Mutations in a nanobody designed against ribosomal protein uL24

The target was the large ribosomal subunit protein uL24 of a Legionellales bacterium.

Target sequence: MAMNKIQKSDTVVVLAGKEKGKTGVVQKLDGDYAVVEGLNMLTHYVKRDQQRGTEGALKKMEAPIHLSNLAYYDTKEKKPVKIGFKVLSDGAKIRYNKRTKKEVGK

Starting nanobody (VHH), numbered sequentially along the chain: QVKLEESGGGLVQAGGSLRLSCAASGSTSFLGIMGWFRQAPGKEREFVADIRLLSGTTYYADSVKGRFTIYRDNYKNTVYLQMNSLKPEDTAVYYCNAFDLLSRRHYWGQGTQVTVSS

Here is the predicted structure of the unmutated complex.
Amino acid sequence: MAMNKIQKSDTVVVLAGKEKGKTGVVQKLDGDYAVVEGLNMLTHYVKRDQQRGTEGALKKMEAPIHLSNLAYYDTKEKKPVKIGFKVLSDGAKIRYNKRTKKEVGK
Amino acid sequence: QVKLEESGGGLVQAGGSLRLSCAASGSTSFLGIMGWFRQAPGKEREFVADIRLLSGTTYYADSVKGRFTIYRDNYKNTVYLQMNSLKPEDTAVYYCNAFDLLSRRHYWGQGTQVTVSS
């Protein structure tokens, strides 16, 4: 039973690459990718119509980051955490910090 | 792959209003920008307006600023262009454009005709 370790509104840390060690809040998640606030910034130009000389400011947007490069970040302990899953008696599935045994994402 | 469907074009007298719609379907989760371009006969395609889908930030060409308003419906992946105080110079085929942040590709609709008669 596959449940995502990382969910919308989680704080995450980047595990590899140019942004390694930086943290941010997940804004959007779909499939194997997440958009994280302030991370993986892409500068976008409207290329074909830039001969029109139009809008002035560069458009910076967060590009998606593959989930394999992210870990849940515990903001109180200031550490990445390993996530476990369990099913509660009412059938609800929760995520928990494997080290502290406390539920995460609440 | 993203499919864009425009609607709302038509014939209107100068000073009138129209609202264009562009609905995105398919793999839309990481679209970053949606907007509108237009092309009049014998002219190059030009930027009209766009909106950053996450932040809601908008940009307008100088020729339409103050007359056109772009906005979005987050639930339907739909962007609208409210066009007020229309002029004969606004006559063109209007094309919806979307930029996908994951694939880094632009997608285009087939266009909708707007004709402003004097």

All structures and changes in binding described here were predicted by computation, and none was measured.

(1) With p.Ser29Ile + p.Phe99His + p.Leu102Phe, the modelled interface deteriorated sharply relative to the starting nanobody. Binder Ser29, in CDR1, had hydrogen-bonded to target Asp30 and made a backbone hydrogen bond with target Lys28. In CDR3, Phe99 had rested against target Leu42 and His44, and Leu102 against target Tyr33 and Pro64. The variant could not be placed reliably, so its new contacts were unknown, and no single mutation could be blamed.

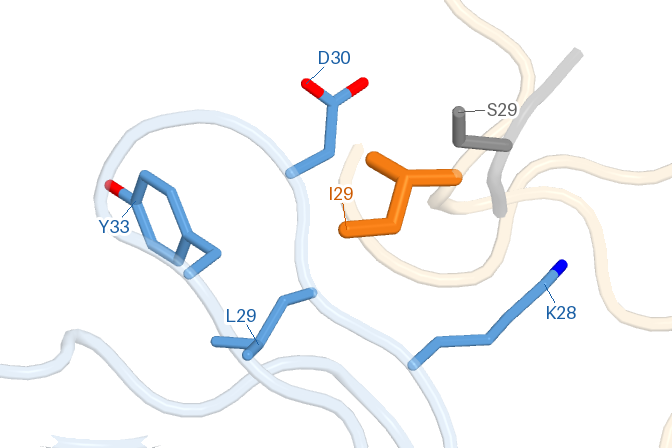
Close-up of p.Ser29Ile with target Lys28, Leu29, Asp30 and Tyr33, showing the old side chain in gray, the new one in orange and target residues in blue. These views use one predicted model apiece and draw its polar contacts as dashes; a bond that most other predictions lack is treated as absent in the text.

(2) The combination p.Phe30Tyr + p.Phe99Leu + p.Leu102Arg also caused a large deterioration, with no dependable binding geometry. Binder Phe30, in CDR1, had lain against target Asp30, Tyr33, Val35 and Pro64, sharing this largely nonpolar patch with binder Leu102. Bringing a hydroxyl and a charge to that patch may have been costly, as may removing the ring at binder position 99.

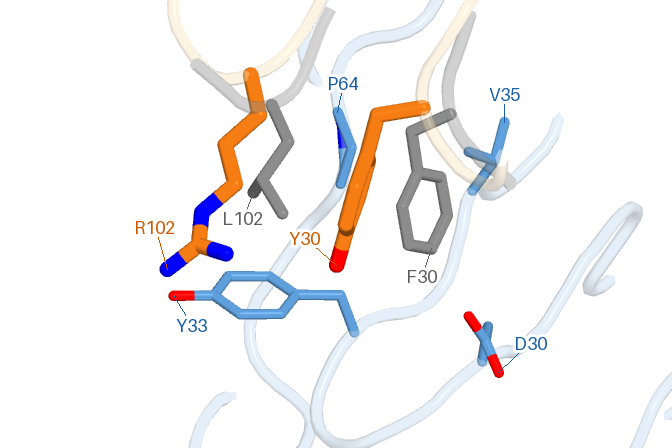
p.Phe30Tyr and p.Leu102Arg with target Asp30, Tyr33, Val35 and Pro64, the variant superimposed on the earlier design's pose.

(3) For p.Phe30Leu + p.Leu102Ile, the modelled interface deteriorated markedly and the nanobody's position became uncertain. Both replacements were hydrophobic, but one removed a flat ring and the other moved a branch closer to the backbone. The surface around target Tyr33 and Pro64 therefore seemed to require a particular shape as well as nonpolar character.

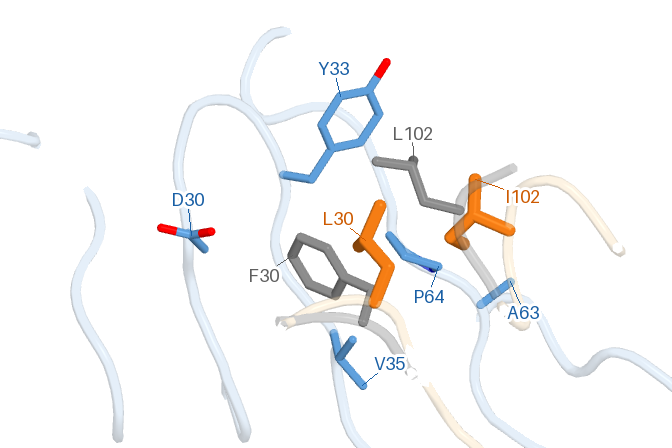
p.Phe30Leu and p.Leu102Ile overlaid on the earlier design's pose, with target Asp30, Tyr33, Val35, Ala63 and Pro64.

(4) Introducing p.Ile33Gln + p.Leu101Gly made the modelled interface deteriorate. Binder Ile33 (CDR1) had contacted target His44 and Met61, and binder Leu101 (CDR3) had also met Met61. No trustworthy pose emerged, but a polar amide at one position and no side chain at the other plausibly left the methionine poorly covered.

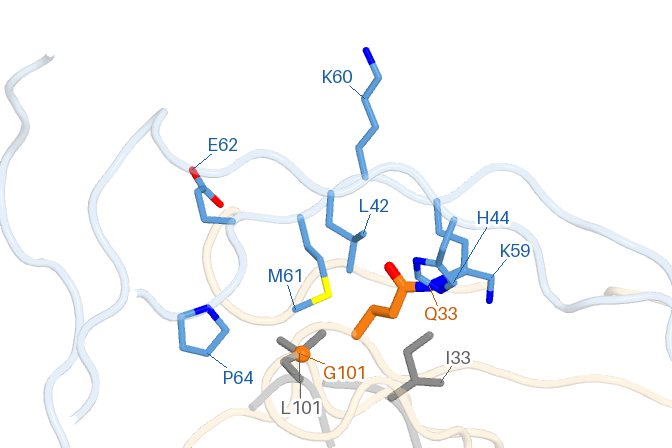
p.Ile33Gln and p.Leu101Gly among target residues including Leu42, His44, Met61 and Pro64.

(5) On its own, p.Ser29Tyr led to a deterioration and an unresolved binding mode. The small binder serine had been hydrogen-bonded at target Lys28 and Asp30, on a strand. Tyrosine retained a hydroxyl but carried it much farther out on a bulky ring, which probably did not suit that close approach.

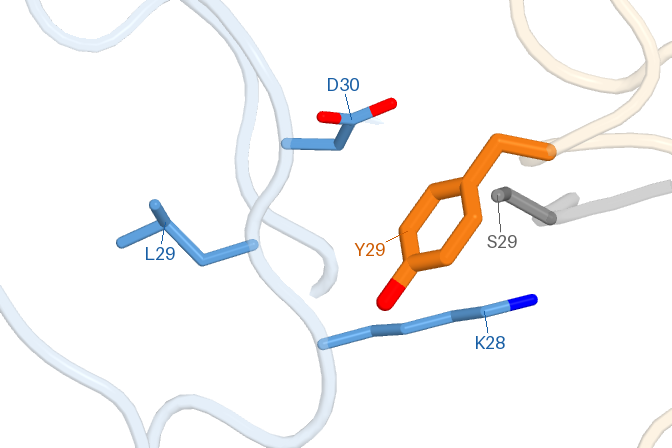
p.Ser29Tyr beside target Lys28, Leu29 and Asp30.

(6) The modelled interface deteriorated with p.Leu54Trp + p.Tyr59Val + p.Leu102Phe. In CDR2, Leu54 had only grazed target Gln27 and Val35, while Tyr59 had leaned on target Lys59. The variant removed that ring and enlarged both leucines, including the one facing target Tyr33 and Pro64. Without a reliable pose, crowding could not be distinguished from lost contact.

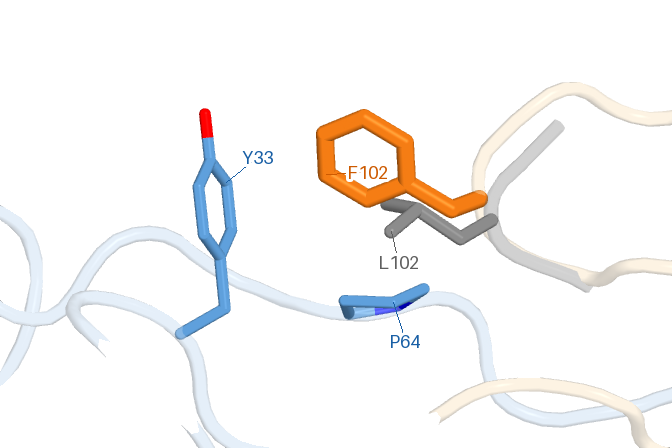
p.Leu102Phe next to target Tyr33 and Pro64.

(7) Combining p.Arg52Ser + p.Phe99Trp + p.Leu101Ile likewise produced a deterioration. Binder Arg52, in CDR2, had hydrogen-bonded to the backbone of target Lys60 and lain along Met61, a reach that serine was unlikely to match. The other mutations reshaped the CDR3 surface facing target Leu42, His44 and Met61. The predicted placement was too uncertain to separate these effects.

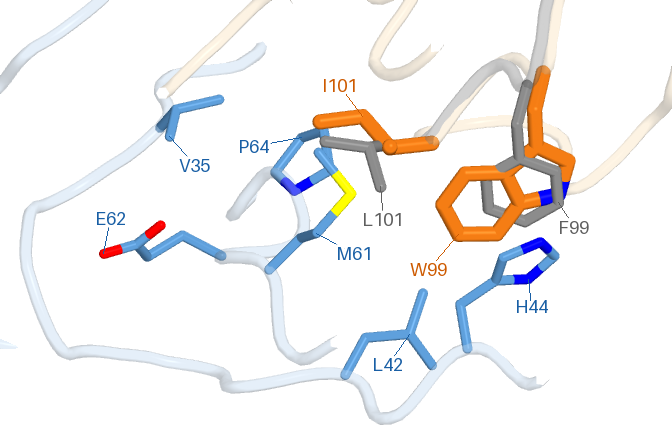
p.Phe99Trp and p.Leu101Ile with target residues including Leu42, His44, Met61 and Pro64.

(8) With p.Phe30Trp + p.Gly32Asn, the modelled interface deteriorated and no pose could be trusted. Tryptophan kept binder position 30 aromatic but may have been too broad for the site at target Tyr33, Val35 and Pro64. Asparagine added a side chain where Gly32, in CDR1, had just brushed target Met61. Either could have been responsible.

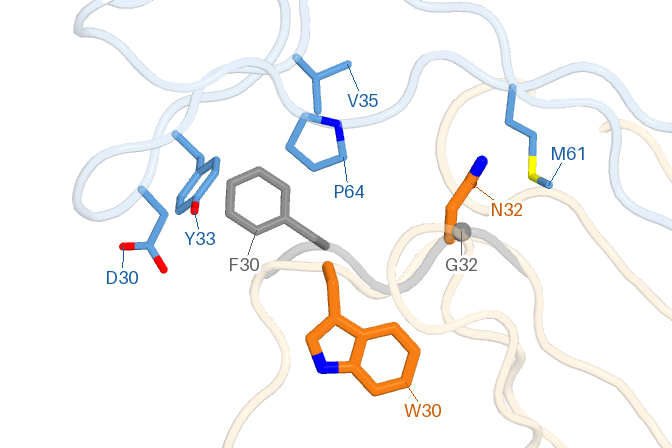
p.Phe30Trp and p.Gly32Asn with target Asp30, Tyr33, Val35, Met61 and Pro64, the variant placed on the earlier design's pose.

(9) The single mutation p.Gly32Met caused a severe deterioration, leaving no credible placement. The glycine's faint contact with target Met61 did little to explain so large an effect. Glycine takes up minimal space and permits unusual backbone angles, so a side chain here may have crowded the interface or distorted CDR1.

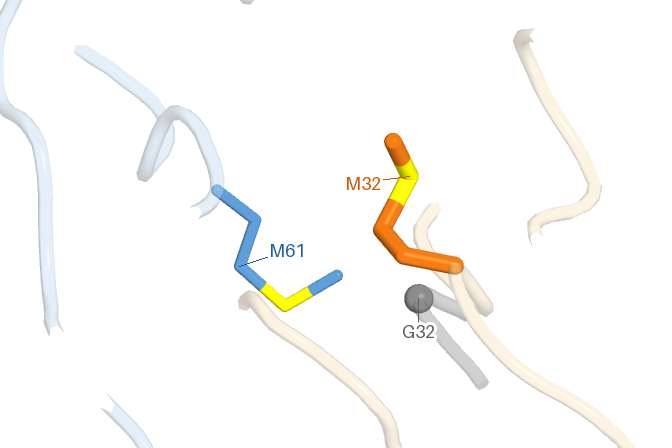
p.Gly32Met near target Met61.

(10) With p.Ile33Leu, the modelled interface improved, and this variant became the best design so far. Isoleucine had sat against target His44 and Met61, whereas leucine only skimmed Met61. The nanobody shifted on the target, and binder Arg52 lost its hydrogen bond to the target Lys60 backbone. These local losses did not explain the gain; the differently branched side chain may have allowed a better overall seating.

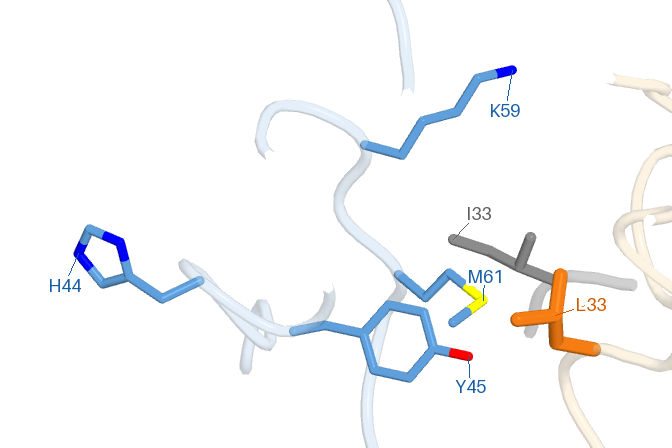
p.Ile33Leu with target His44, Tyr45, Lys59 and Met61.

(11) Added to the Leu33 design, p.Phe30Met + p.Arg52Lys + p.Arg104Tyr made the modelled interface deteriorate substantially. Binder Met30 kept target Asp30, Tyr33 and Val35 and reached Lys28 and Leu29, but lost Pro64. Binder Lys52 hydrogen-bonded to the target Lys60 backbone, whereas arginine had lain against the like-charged target Lys59. In CDR3, Tyr104 met target His44 in place of arginine's partner, Leu42. As the pose moved, binder Tyr59 gained target Gly56 and binder Phe99 lost Leu42. Lost packing at Pro64 and Leu42 may have outweighed the new contacts.

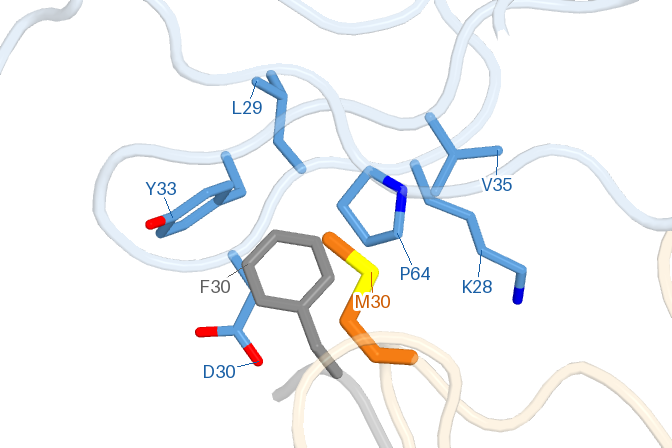
p.Phe30Met with target Lys28, Leu29, Asp30, Tyr33, Val35 and Pro64.

(12) Alone in the Leu33 design, p.Phe30Leu brought a large deterioration and an indeterminate pose. This isolated the importance of binder Phe30, which had spanned target Asp30, Tyr33, Val35 and Pro64. Flat rings fit well against proline and tyrosine, and the smaller leucine probably could not fill the same space.

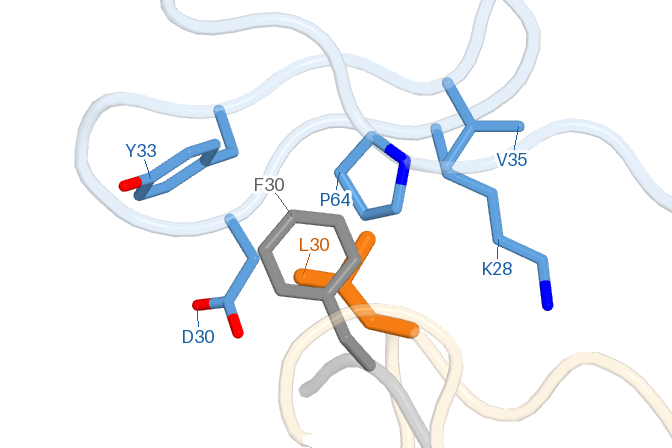
p.Phe30Leu with target Lys28, Asp30, Tyr33, Val35 and Pro64.

(13) The pair p.Arg52Gln + p.Arg104Met improved the modelled interface and was carried forward with Leu33. Binder Gln52 lay against target Met61, and the arginine's positive charge beside target Lys59 was gone. Binder Met104 preserved the contact with target Leu42 using an uncharged, nonpolar chain. Binder Tyr59 also gained a hydrogen bond to the target Glu55 backbone and contact with Gly56. Shedding positive charge plausibly suited this lysine-rich target, although the two mutations were not tested separately.

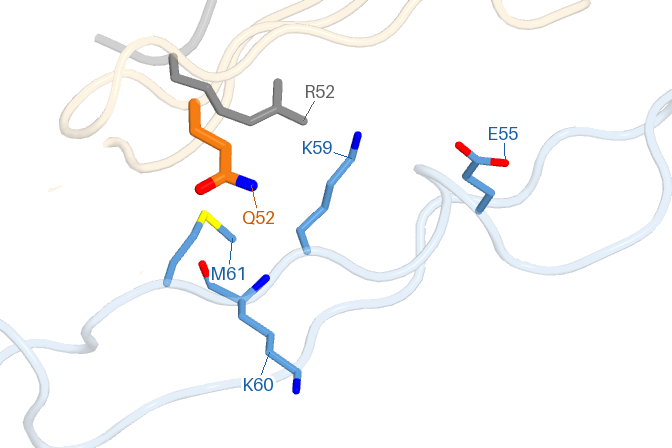
p.Arg52Gln with target Glu55, Lys59, Lys60 and Met61.

(14) Against this new best design so far, p.Tyr59Leu + p.Leu101Glu + p.Leu102Pro gave a steep deterioration with no reliable pose. Binder Tyr59 had by then been resting on the target loop at Arg48, Glu55 and Gly56. Binder Leu101 had covered target Met61 and Pro64, and Leu102 target Tyr33 and Pro64. Losing the ring, placing a carboxylate at a nonpolar surface and constraining CDR3 with proline were all possible causes.

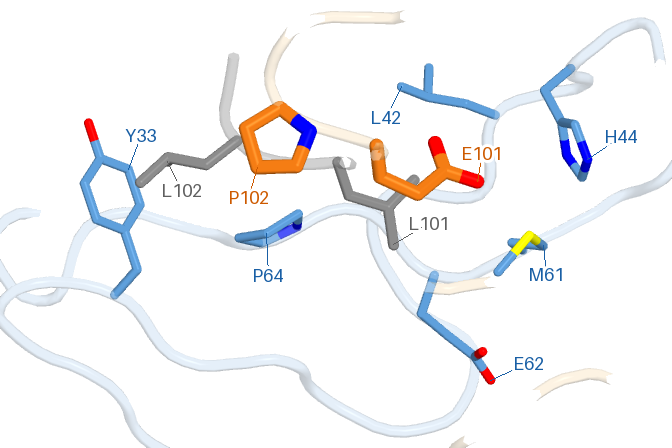
p.Leu101Glu and p.Leu102Pro with target residues including Tyr33, Met61, Glu62 and Pro64.

(15) The modelled interface deteriorated greatly with p.Phe30Leu + p.Phe99Ile + p.Leu101Val, and the nanobody could not be positioned with confidence. Binder Phe30 had extended from target Lys28 to Pro64, Phe99 across target Leu42, His44 and Met61, and Leu101 over Met61 and Pro64. All three side chains shrank, but Leu30 had already been damaging alone, so little could be inferred about the others.

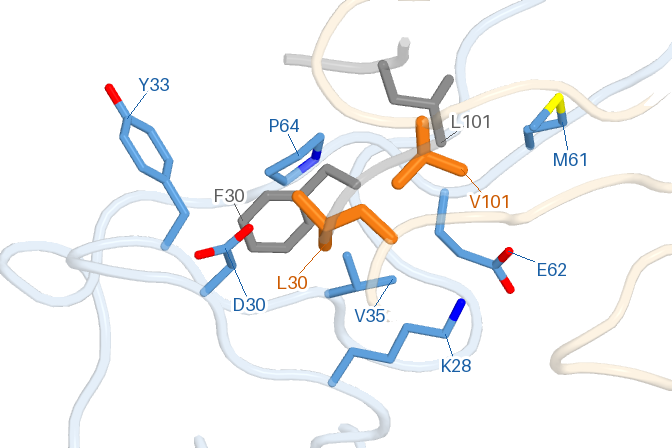
p.Phe30Leu and p.Leu101Val with target residues including Tyr33, Val35, Met61 and Pro64.

(16) A large deterioration followed p.Leu54Gly + p.Tyr59Asn. Binder Leu54 had touched target Gln27, whereas glycine held no stable contact. Binder Asn59 gave up the tyrosine's packing and hydrogen bond at the Arg48, Glu55 and Gly56 loop, and only brushed target Ala57 and Lys59. Binder Gln52 moved from target Met61 to Lys59, while binder Leu33 lost Met61 and Leu101 lost Pro64. Trimming CDR2 thus appeared to loosen the other loops as well.

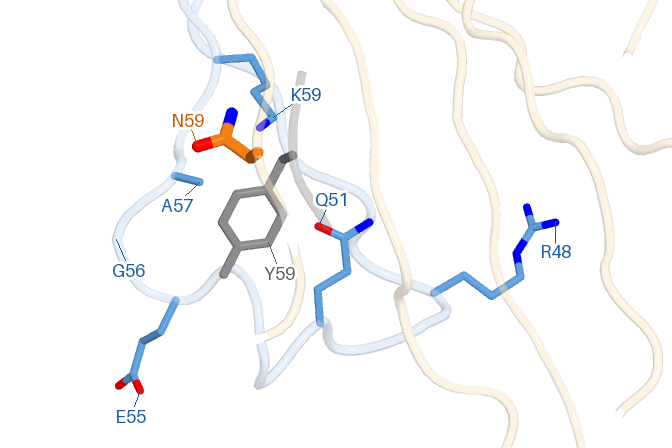
p.Tyr59Asn with target residues including Arg48, Glu55, Gly56, Ala57 and Lys59.

(17) With p.Phe30Leu + p.Tyr59Lys + p.Leu101Ile, the modelled interface deteriorated heavily and the binding geometry was unresolved. The loss of binder Phe30 may have been sufficient. In addition, lysine replaced a ring with a positive charge at the position facing target Arg48, and isoleucine changed the shape presented to target Met61 and Pro64.

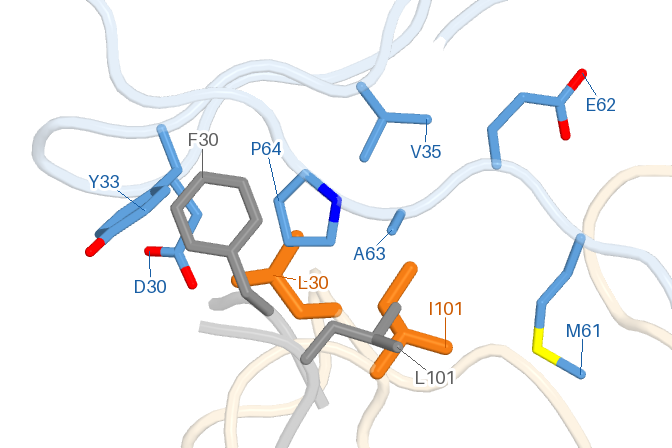
p.Phe30Leu and p.Leu101Ile with target residues including Asp30, Tyr33, Val35, Met61 and Pro64.

(18) The variant p.Phe30Val + p.Phe99Leu showed a pronounced deterioration and no dependable placement. One binder ring had covered the patch at target Tyr33, Val35 and Pro64, and the other the patch at target Leu42, His44 and Met61. Smaller aliphatic chains presumably covered them less completely, though each mutation's share was unknown.

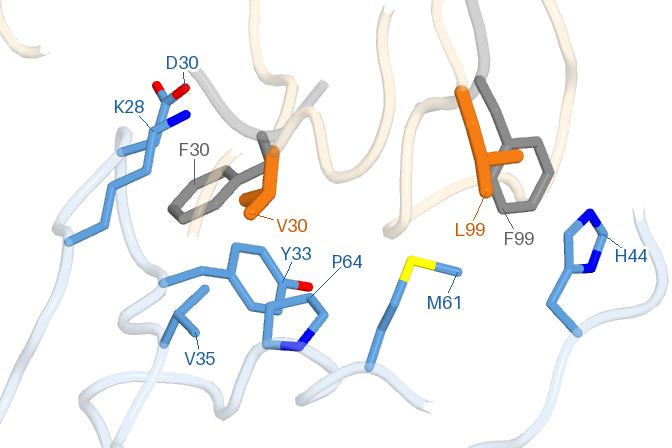
p.Phe30Val and p.Phe99Leu with target residues including Tyr33, Val35, His44, Met61 and Pro64.

(19) With p.Tyr59Phe + p.Leu101Thr + p.His106Asn, the modelled interface improved, and all three mutations were retained. Binder Phe59 stayed against target Arg48, Glu55 and Gly56 without the tyrosine's hydrogen bond, suggesting that the ring mattered more than the hydroxyl. Binder Thr101 kept target Met61 and exchanged Pro64 for Leu42. In CDR3, His106 had contacted and hydrogen-bonded to target His44, which Asn106 only grazed. Binder Gln52 gained a hydrogen bond to the target Lys60 backbone, but it and Leu33 lost Met61, and binder Phe30 lost target Lys28. This mixture of gains and losses did not identify the source of the improvement.

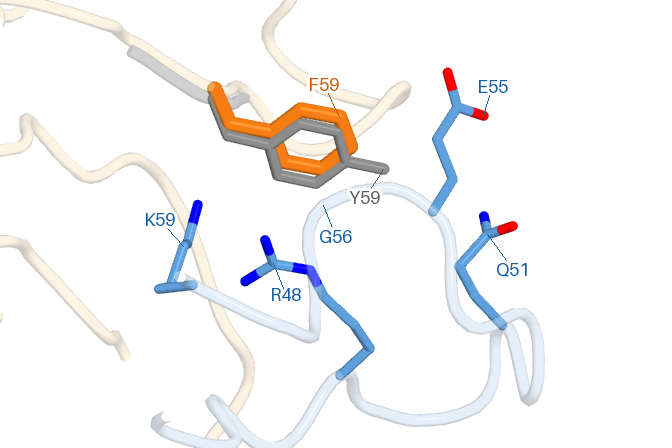
p.Tyr59Phe with target Arg48, Gln51, Glu55, Gly56 and Lys59.

Variant 19 was the best design overall, with a confidently predicted interface that was greatly improved over the starting one. It carried p.Ile33Leu + p.Arg52Gln + p.Tyr59Phe + p.Leu101Thr + p.Arg104Met + p.His106Asn.

Final sequence: QVKLEESGGGLVQAGGSLRLSCAASGSTSFLGLMGWFRQAPGKEREFVADIQLLSGTTFYADSVKGRFTIYRDNYKNTVYLQMNSLKPEDTAVYYCNAFDTLSMRNYWGQGTQVTVSS

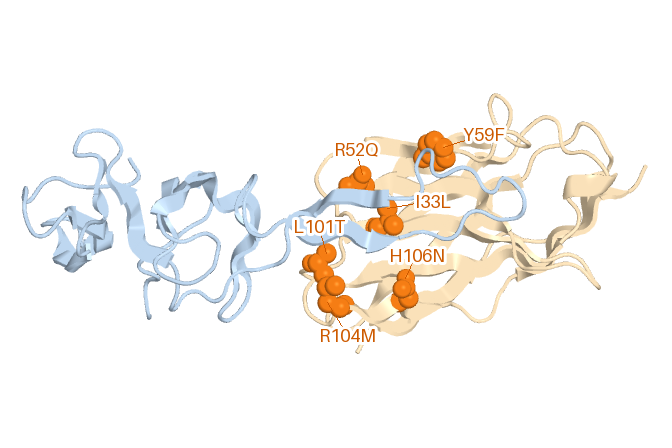
The whole final complex, with the target in pale blue, the binder in pale orange and side chains that differ from the start as orange spheres.

The predictions favored a binder that covered two largely nonpolar patches with closely fitting side chains. Target Tyr33, Val35 and Pro64 took binder Phe30, supported by Leu102. Target Leu42, His44 and Met61 took binder Phe99, supported by the small Thr101 and the uncharged Met104. Every variant that replaced Phe30, Phe99 or Leu102 deteriorated, even with similar residues, although only Phe30 was tested alone. An aromatic ring at binder position 59 was favored for the target loop at Arg48, Glu55 and Gly56, and it did not need a hydroxyl.

Around these patches, the preferred model had a small Ser29 hydrogen-bonding at target Lys28 and Asp30, and Leu54 against target Gln27. Near target Lys59 it had Leu33 for packing, a neutral Gln52 bonded to the Lys60 backbone, and Asp50 forming a salt bridge. Framework Phe47 rested on target Val46 and Arg48, while framework Glu46 remained close to the like-charged target Asp49; neither these nor Asp50 was varied. The predictions argued against bulk at binder positions 29 and 32, against losing the rings at 30, 59 and 99, and, more tentatively, against positive charge facing target Lys59 or Arg48.